Nanobody substitutions against ribosome hibernation promoting factor

A surface built mainly from beta strands offers a binder exposed side chains and stretches of backbone. At this site on the bacterial ribosome hibernation promoting factor, acidic and basic groups lay among aromatic and aliphatic ones, so a nanobody had to cover greasy patches without stranding the charges beside them. All structures and binding effects described here were inferred by computation, and none was observed experimentally.

The target sequence, possibly a single domain, was: MHIYVNGRNIEITDAIKSYVKEKIGKVANHYDQIQGIEVVLSVIKNPSASGKHVAEVLCKTNSGTIKAEEAAESMYASIDLLADKLDRQVKKLKDKNLGSDKSSIRTEAVEGAEAEKEEETVEE

The starting nanobody was: QVQLVESGGGLVQPRGSLRLSCAASGFTLINYFVSWYRQAPGKEREMVSTISPGDGDTNYSDSVKGRFTISRDNAKNTVYLHMNSLKPEDTAVYYCNAFNYYYDPWGQGTQVTVSS

The predicted pose of the binder on its target:
Amino acid sequence: MHIYVNGRNIEITDAIKSYVKEKIGKVANHYDQIQGIEVVLSVIKNPSASGKHVAEVLCKTNSGTIKAEEAAESMYASIDLLADKLDRQVKKLKDKNLGSDKSSIRTEAVEGAEAEKEEETVEE
Amino acid sequence: QVQLVESGGGLVQPRGSLRLSCAASGFTLINYFVSWYRQAPGKEREMVSTISPGDGDTNYSDSVKGRFTISRDNAKNTVYLHMNSLKPEDTAVYYCNAFNYYYDPWGQGTQVTVSS
Repeated sequence: MHIYVNGRNIEITDAIKSYVKEKIGKVANHYDQIQGIEVVLSVIKNPSASGKHVAEVLCKTNSGTIKAEEAAESMYASIDLLADKLDRQVKKLKDKNLGSDKSSIRTEAVEGAEAEKEEETVEE
Repeated sequence: QVQLVESGGGLVQPRGSLRLSCAASGFTLINYFVSWYRQAPGKEREMVSTISPGDGDTNYSDSVKGRFTISRDNAKNTVYLHMNSLKPEDTAVYYCNAFNYYYDPWGQGTQVTVSS
């Protein structure tokens, strides 16, 4: 399982990269159907709000794609929150019965939206 | 605009070999996870192999470990799946997928048939 860590307009220290791989890696190791994980780290800076550390994840599984994000006053804190959120979402996806067409439309809708350009324009 | 095009599928004898290609345009594959998936009739699509962005670490499903090899040629912006020791169970449509946080393009698929 490979976790790719990327910075959006920021430099990622080796310490941060290692922390992401450890925290997110523990989540990924519990779910064999994960094909790849990218974590994107950024800091939101604007005149009205600064110093907010954002951690975003894309987790691709054989059943669908999970996107999640968390923000906190430090990057370590945002990564901790993100790992917890990812764990819950992967577990929810794993606990779903099979990919039957029973009202599990959420994965269909996500796949459709993810296949198209997501408009995640996060407003600062 | 991103696009992936698979090629190299065909009919092959058991224990034979094939090389599939996945060529990208509009983006650079080294920055993406690139996966091969396959789907046999009446079955769910399953991951076969993935190559990671950057350093190119590889991952394989248990069903293909030791028989298939994924590789990337950055100069040609192409990912390959080298399939050896093919079995009838490998018969499927093979799809290439590239993904990162922003984009998740898929190819159209290429048929691989291992004859009986």

Numbering runs sequentially along each chain, without an antibody scheme. Each trial was compared with the template, meaning the best design up to that point.

In the starting model, binder Phe33 in CDR1 lay against target His2, Tyr4, Gly36 and Ile37, while framework residues Tyr37 and Met47 met target Gln35. The binder's CDR3 reached a neighbouring area around target Leu58, flanked by charged side chains.

Trial 1 combined Thr58Lys in CDR2 with Asn100Leu and Tyr101Ser in CDR3, and the predicted effect was strongly negative. Binder Tyr101 had packed against target Val40, Glu56, Val57, Leu58 and Lys67, hydrogen bonding to Glu56 and making backbone hydrogen bonds with Glu38 and Lys67. The other replaced residues had only grazed the target. No reliable pose emerged, plausibly because serine could not fill the ring's space.

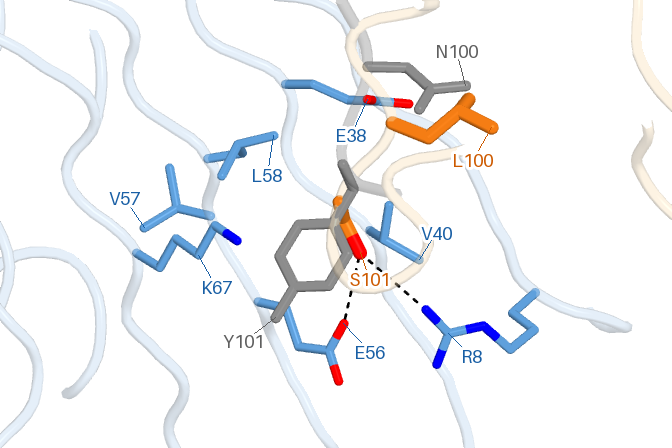
Tyr101Ser and Asn100Leu are shown near target Val40, Glu56 and Leu58, with old side chains gray, new ones orange and target residues blue. Each close-up shows one of several predicted models, with close polar atoms joined by dashes; the text goes by what most predictions agree on, which may be fewer bonds.

Trial 2 made Pro53Arg and Asp55Glu in CDR2, with a strongly positive predicted effect. Like the proline, binder Arg53 packed against target Tyr4, but it added a salt bridge to target Glu38. Binder Phe99 also gained contact with target Gln35. Position 55 made no lasting contact with either side chain, so arginine, with its long stem and charged tip, was the likelier contributor. Both substitutions entered the template.

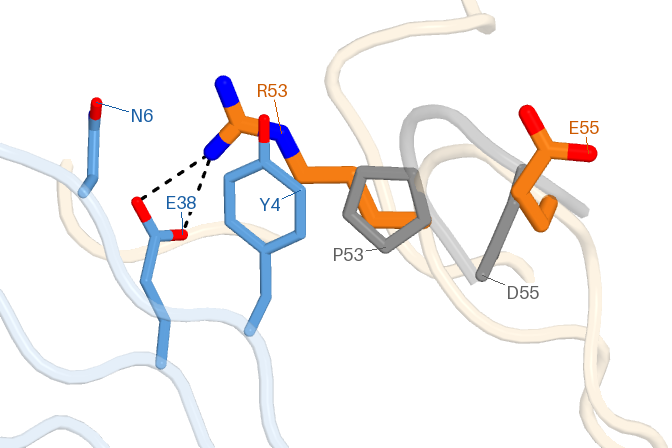
Pro53Arg and Asp55Glu are shown with target Tyr4, Asn6 and Glu38.

Trial 3 introduced Phe33Trp, Gly54Asp and Asn100Thr, one in each CDR, and the predicted effect was negative. The larger ring reached target Glu38 but left His2, while binder Asp54 and Thr100 only brushed the surface. Binder Met47 gained target Asn62 and binder Thr50 hydrogen bonded to target Gln35, yet binder Phe99 lost target Gln35 and Gly36. The gains apparently did not repay the losses.

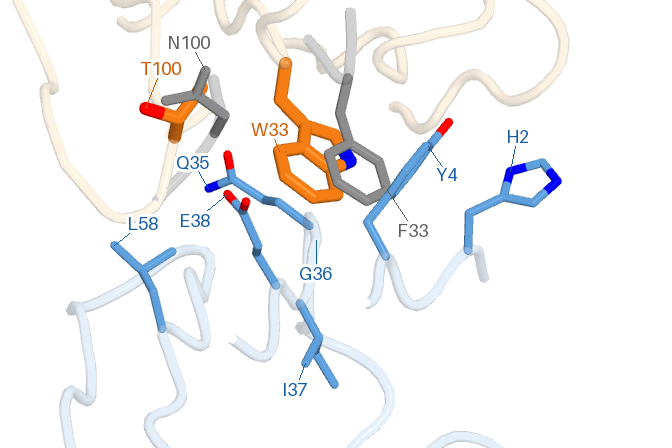
Phe33Trp and Asn100Thr are shown with target His2, Tyr4, Glu38 and Leu58.

For trial 4, Leu29Val and Phe33Trp in CDR1 joined Ser52Ala in CDR2, giving a large negative predicted effect. Tryptophan again traded target His2 for Glu38, and binder Phe99 again left target Gln35 and Gly36. Binder position 52 lost its faint touch on target His2, and position 29 remained without steady contact. These shifts did not explain the size of the decline.

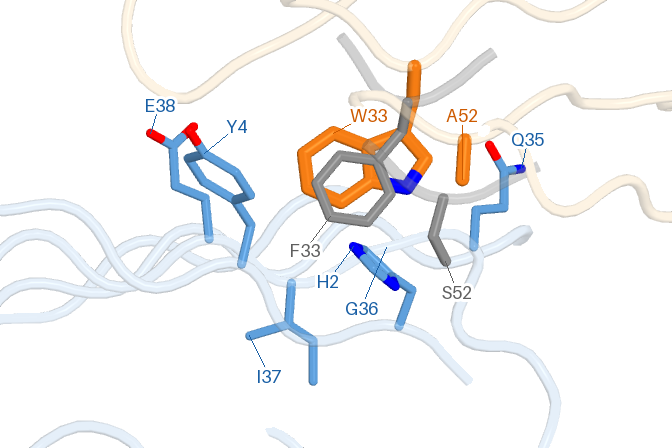
Phe33Trp and Ser52Ala are shown with target His2, Tyr4 and Glu38.

Trial 5 paired Phe33Trp with Asn100Thr, and the predicted effect was sharply negative. The model could not place the nanobody with confidence, so the new side chains had no interpretable contacts. This variant differed from trial 3 only in lacking Gly54Asp, which suggested that binder Asp54 helped in that setting.

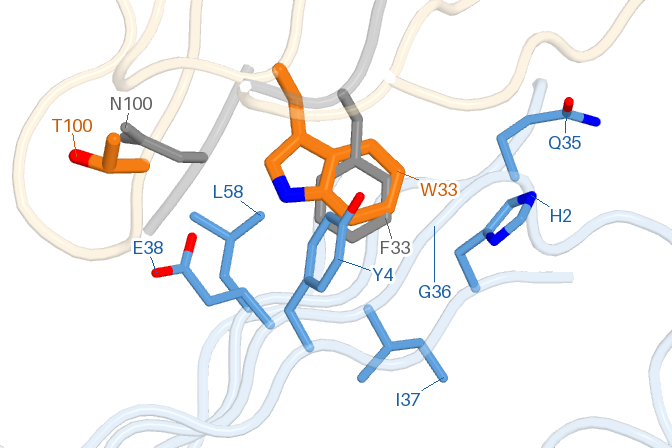
Phe33Trp and Asn100Thr are shown near target Tyr4, Gly36, Glu38 and Leu58.

In trial 6, Phe33Trp and the CDR3 substitution Tyr102Asp together had a negative predicted effect. Binder Asp102 replaced tyrosine's hydrogen bond to target Arg8 with a salt bridge, and binder Met47 gained target Asn62. However, binder Trp33 missed target His2, and binder Phe99 lost target Gln35 and Gly36. An exposed ion pair competes with water and may have been too small a compensation.

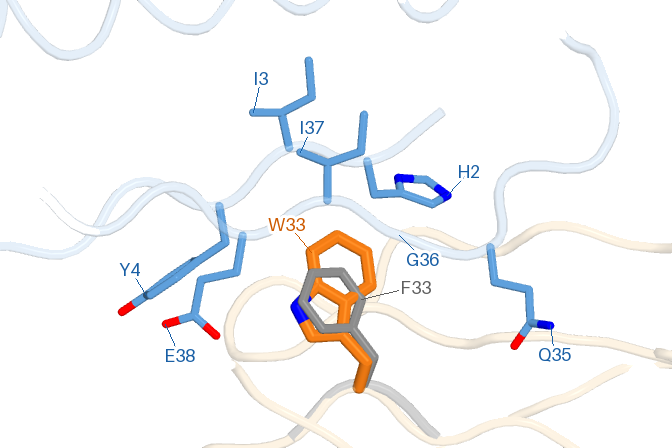
Phe33Trp is shown with target His2, Tyr4, Gly36 and Ile37.

Trial 7 combined Ser52Ala and Asn100Thr, and the effect on predicted binding was strongly negative. Binder Ser52 had only skimmed target His2, as binder Asn100 had target Glu38 and Leu58, yet the pose became uncertain. Such light contacts offered no explanation, although a beta-branched threonine might have altered the shape of CDR3.

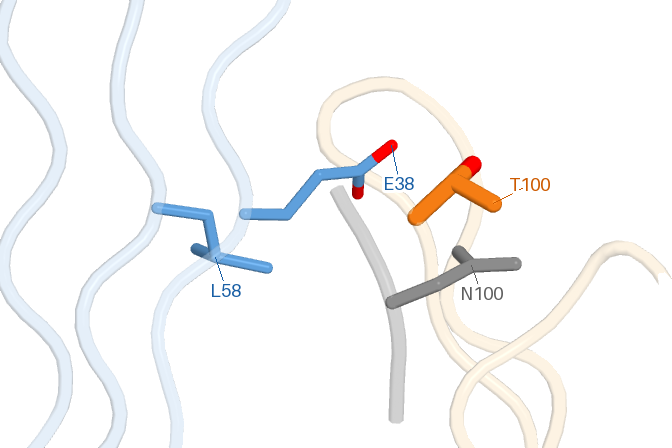
Asn100Thr is shown with target Glu38 and Leu58.

Trial 8 brought together Phe33Trp, Asn100Thr and Tyr102Asp, with a heavily negative predicted effect. No dependable pose remained in which to assess their contacts. Trial 6 had kept a pose and fared less badly with the same sequence apart from Asn100Thr, so the threonine appeared harmful in this background.

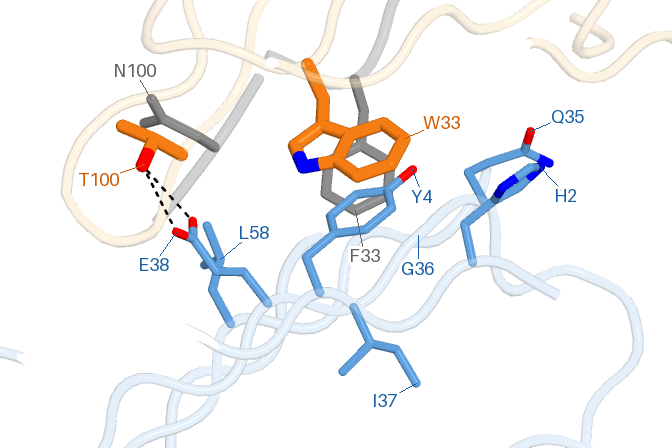
Phe33Trp and Asn100Thr are shown beside target His2, Ile37, Glu38 and Leu58.

Trial 9 changed CDR3 through Tyr101Lys and Tyr102Thr, and the predicted effect was strongly negative. The binding arrangement could not be resolved. Lysine might in principle have paired with target Glu56, but it lacked the broad face that binder Tyr101 had laid over target Val40 and Leu58. The shorter threonine also seemed unlikely to preserve the hydrogen bond to target Arg8.

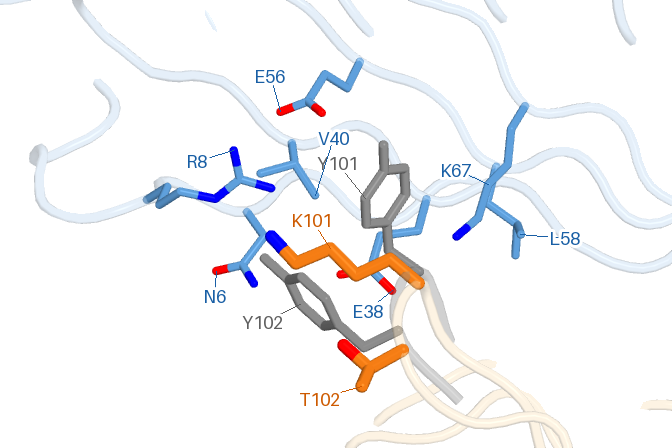
Tyr101Lys and Tyr102Thr, laid onto the template's pose, are shown with target Arg8, Val40, Glu56 and Leu58.

Trial 10 made Ser35Gly in CDR1 with Phe99Leu and Asp104Asn in CDR3, for a large negative predicted effect. In the template, binder Ser35 grazed target Gln35, binder Phe99 covered target Gln35, Gly36, Leu58 and Lys60, and binder Asp104 formed a salt bridge with that lysine. Removing the ring and the charge together may explain why no convincing pose was found.

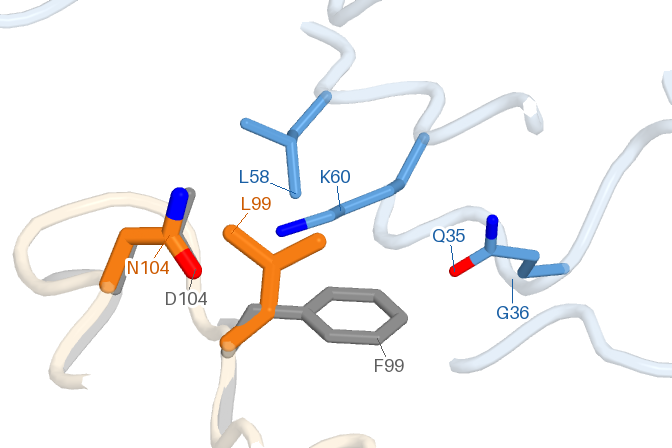
Phe99Leu and Asp104Asn, laid onto the template's pose, are shown with target Gln35, Gly36, Leu58 and Lys60.

In trial 11, the CDR2 substitutions Asp57Arg, Thr58Ser and Asn59Met had a strongly negative predicted effect. Binder Asn59 had packed against target His2, which the other two residues touched only lightly. The variant had no settled pose. Longer side chains and a charge reversal may have disturbed this edge of the interface, but their effects could not be separated.

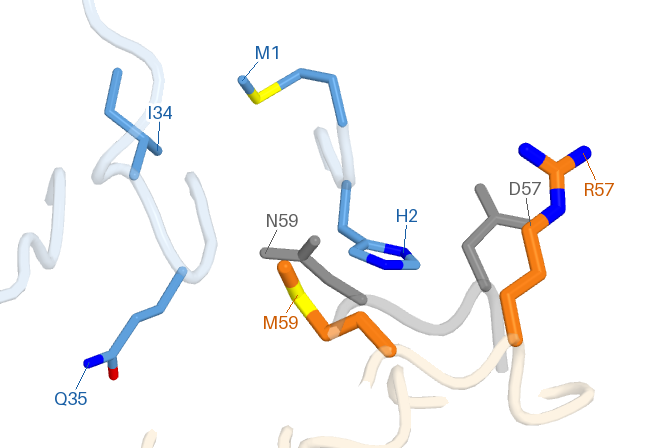
Asn59Met and Asp57Arg are shown with target Met1, His2, Ile34 and Gln35.

Trial 12 paired Ser35Asn with Arg53Tyr, and the predicted effect was again far into the negative. The nanobody's placement became unreliable. Tyrosine might have packed against target Tyr4, but it could not reproduce binder Arg53's salt bridge to target Glu38. The larger asparagine could also have crowded target Gln35.

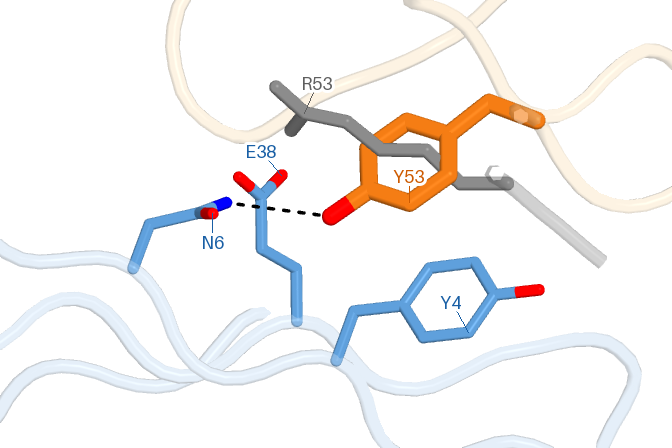
Arg53Tyr is shown with target Tyr4, Asn6 and Glu38.

With Tyr102Trp and Asp104Gln in trial 13, the predicted effect was negative. Binder Trp102 packed against target Arg8 and Val40 in place of the hydrogen bond to Arg8, and binder Gln104 touched target Leu58 instead of pairing with Lys60. The framework gained packing, binder Tyr37 with target Lys60 and binder Met47 with target Asn62, but binder Phe99 lost target Gln35 and Gly36. The added packing apparently could not make up for what was surrendered.

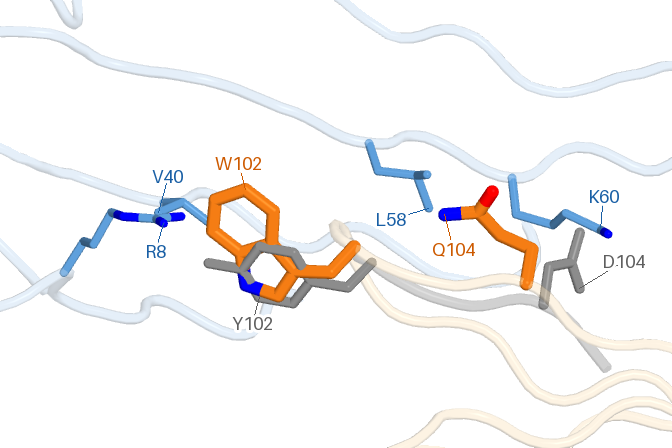
Tyr102Trp and Asp104Gln are shown with target Arg8, Val40, Leu58 and Lys60.

Trial 14 combined Ser35Thr and Phe99Leu, producing a strongly negative predicted effect. The pose was uncertain even though binder Asp104 was retained. A flat ring can lie close over a glycine such as target Gly36, and branched leucine may have fitted poorly. Both leucine variants also changed binder Ser35, however, leaving the cause open.

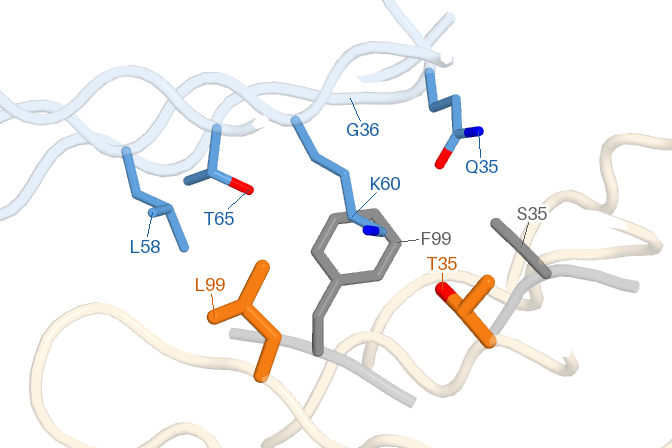
Phe99Leu and Ser35Thr are shown with target Gln35, Gly36, Leu58 and Lys60.

Trial 15 made Thr50Asp in CDR2 alongside Tyr101Lys and Asp104Met, and the predicted effect was severely negative. Binder Thr50 had only brushed target Gln35, whereas the other substitutions removed the ring over target Val40 and Leu58 and the charge facing target Lys60. Either loss could have contributed to the absence of a trustworthy pose.

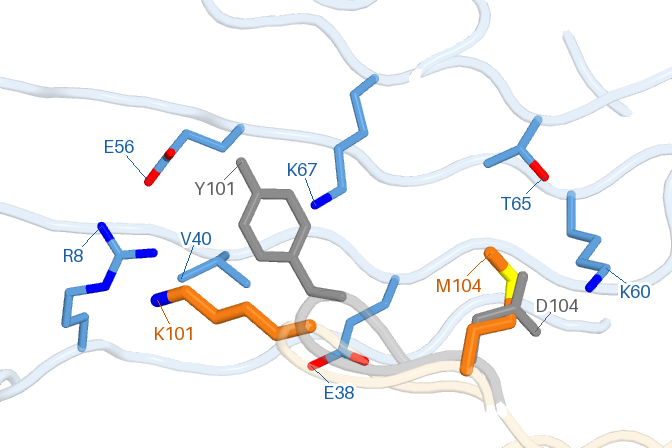
Tyr101Lys and Asp104Met, laid onto the template's pose, are shown with target Val40, Glu56, Lys60 and Lys67.

For trial 16, Arg53Phe, Asn100Gln and Tyr101Phe gave a strongly negative predicted effect. Binder position 101 kept its ring but lost the hydroxyl available to target Glu56, position 53 lost its charge opposite target Glu38, and the lightly engaged position 100 grew longer. With no clear pose, the hydroxyl's own worth remained unknown.

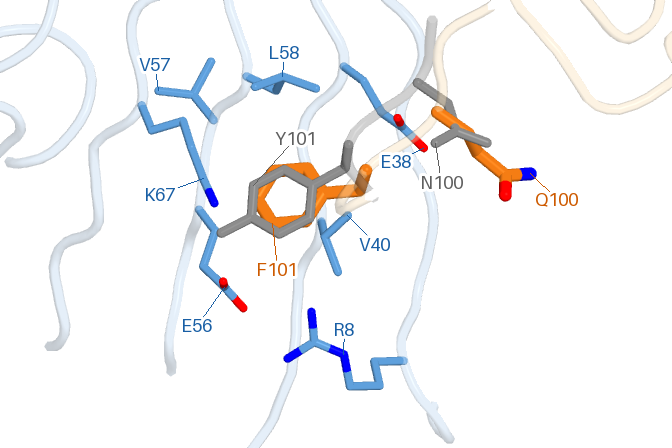
Tyr101Phe and Asn100Gln are shown with target Glu38, Val40, Glu56 and Leu58.

Trial 17 joined Thr58Ser to Tyr102Leu, and the predicted effect was large and negative. Binder Thr58 had scarcely met target His2, and leucine could not supply tyrosine's hydrogen bond to target Arg8. Those modest contacts did not readily explain the unresolved pose, especially since tryptophan at position 102 had kept a pose without that bond.

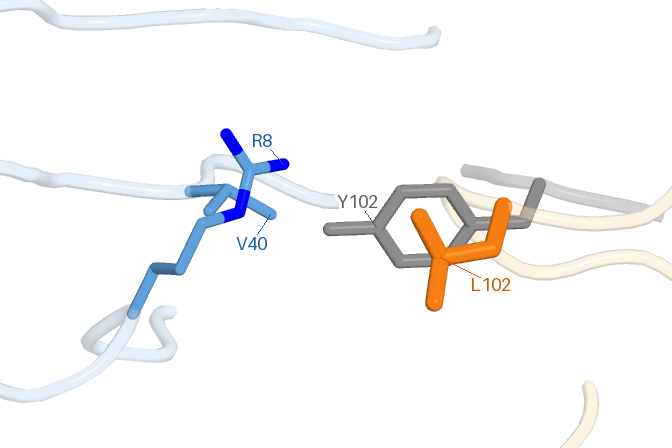
Tyr102Leu is shown with target Arg8 and Val40.

Trial 18 combined Phe33Trp, Ser52Ala and Gly54Asp, and the predicted effect was positive. Binder Trp33 now reached target Glu38 while retaining His2, Tyr4, Gly36 and Ile37. Binder Ala52 packed against target His2, binder Asp54 against target Tyr4, and binder Met47 against target Asn62. Binder Phe99 kept its contacts, although binder Tyr102 lost its hydrogen bond to target Arg8. Since tryptophan had previously appeared only in poorer variants, its fit probably depended on the accompanying CDR2 changes. All three substitutions were kept.

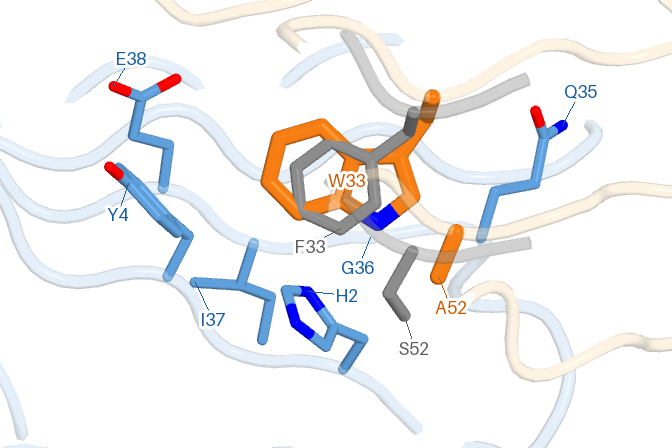
Phe33Trp and Ser52Ala are shown with target His2, Tyr4, Gly36 and Glu38.

The best design overall came from trial 18 and carried Phe33Trp, Ser52Ala, Pro53Arg, Gly54Asp and Asp55Glu. Its interface was modelled with confidence, and its predicted binding was far better than that of the starting nanobody.

Its sequence was: QVQLVESGGGLVQPRGSLRLSCAASGFTLINYWVSWYRQAPGKEREMVSTIARDEGDTNYSDSVKGRFTISRDNAKNTVYLHMNSLKPEDTAVYYCNAFNYYYDPWGQGTQVTVSS

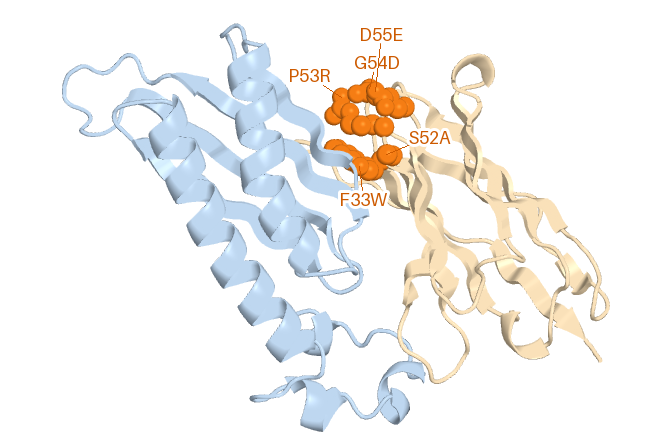
The final complex is shown with the target pale blue, the binder pale orange and side chains that differ from the start as orange spheres.

The predictions favored aromatic side chains on the strands, with charged partners nearby. Binder Tyr101 covered target Val40 and Leu58 while hydrogen bonding to Glu56, and binder Phe99 spanned target Gly36 to Lys60. Binder Arg53 suited target Tyr4 and Glu38, and binder Asp104 and Asn97 supplied polar partners for target Lys60. Tryptophan at binder position 33 was favored only together with a small Ala52 and with Asp54. Around target Gln35, the binder's Ser35 and Tyr37 provided hydrogen bonds, backed by packing from Thr50 and Met47.

The predictions disfavored variants that replaced binder Phe99 or Tyr101, removed the charge from Arg53 or Asp104, or altered Ser35, Asn100 or Tyr102, although these changes always came with others. New contacts were also a poor bargain whenever binder Phe99 slipped away from target Gln35 and Gly36. The favored design extended its coverage around target His2, Tyr4 and Glu38 while keeping that ring in place.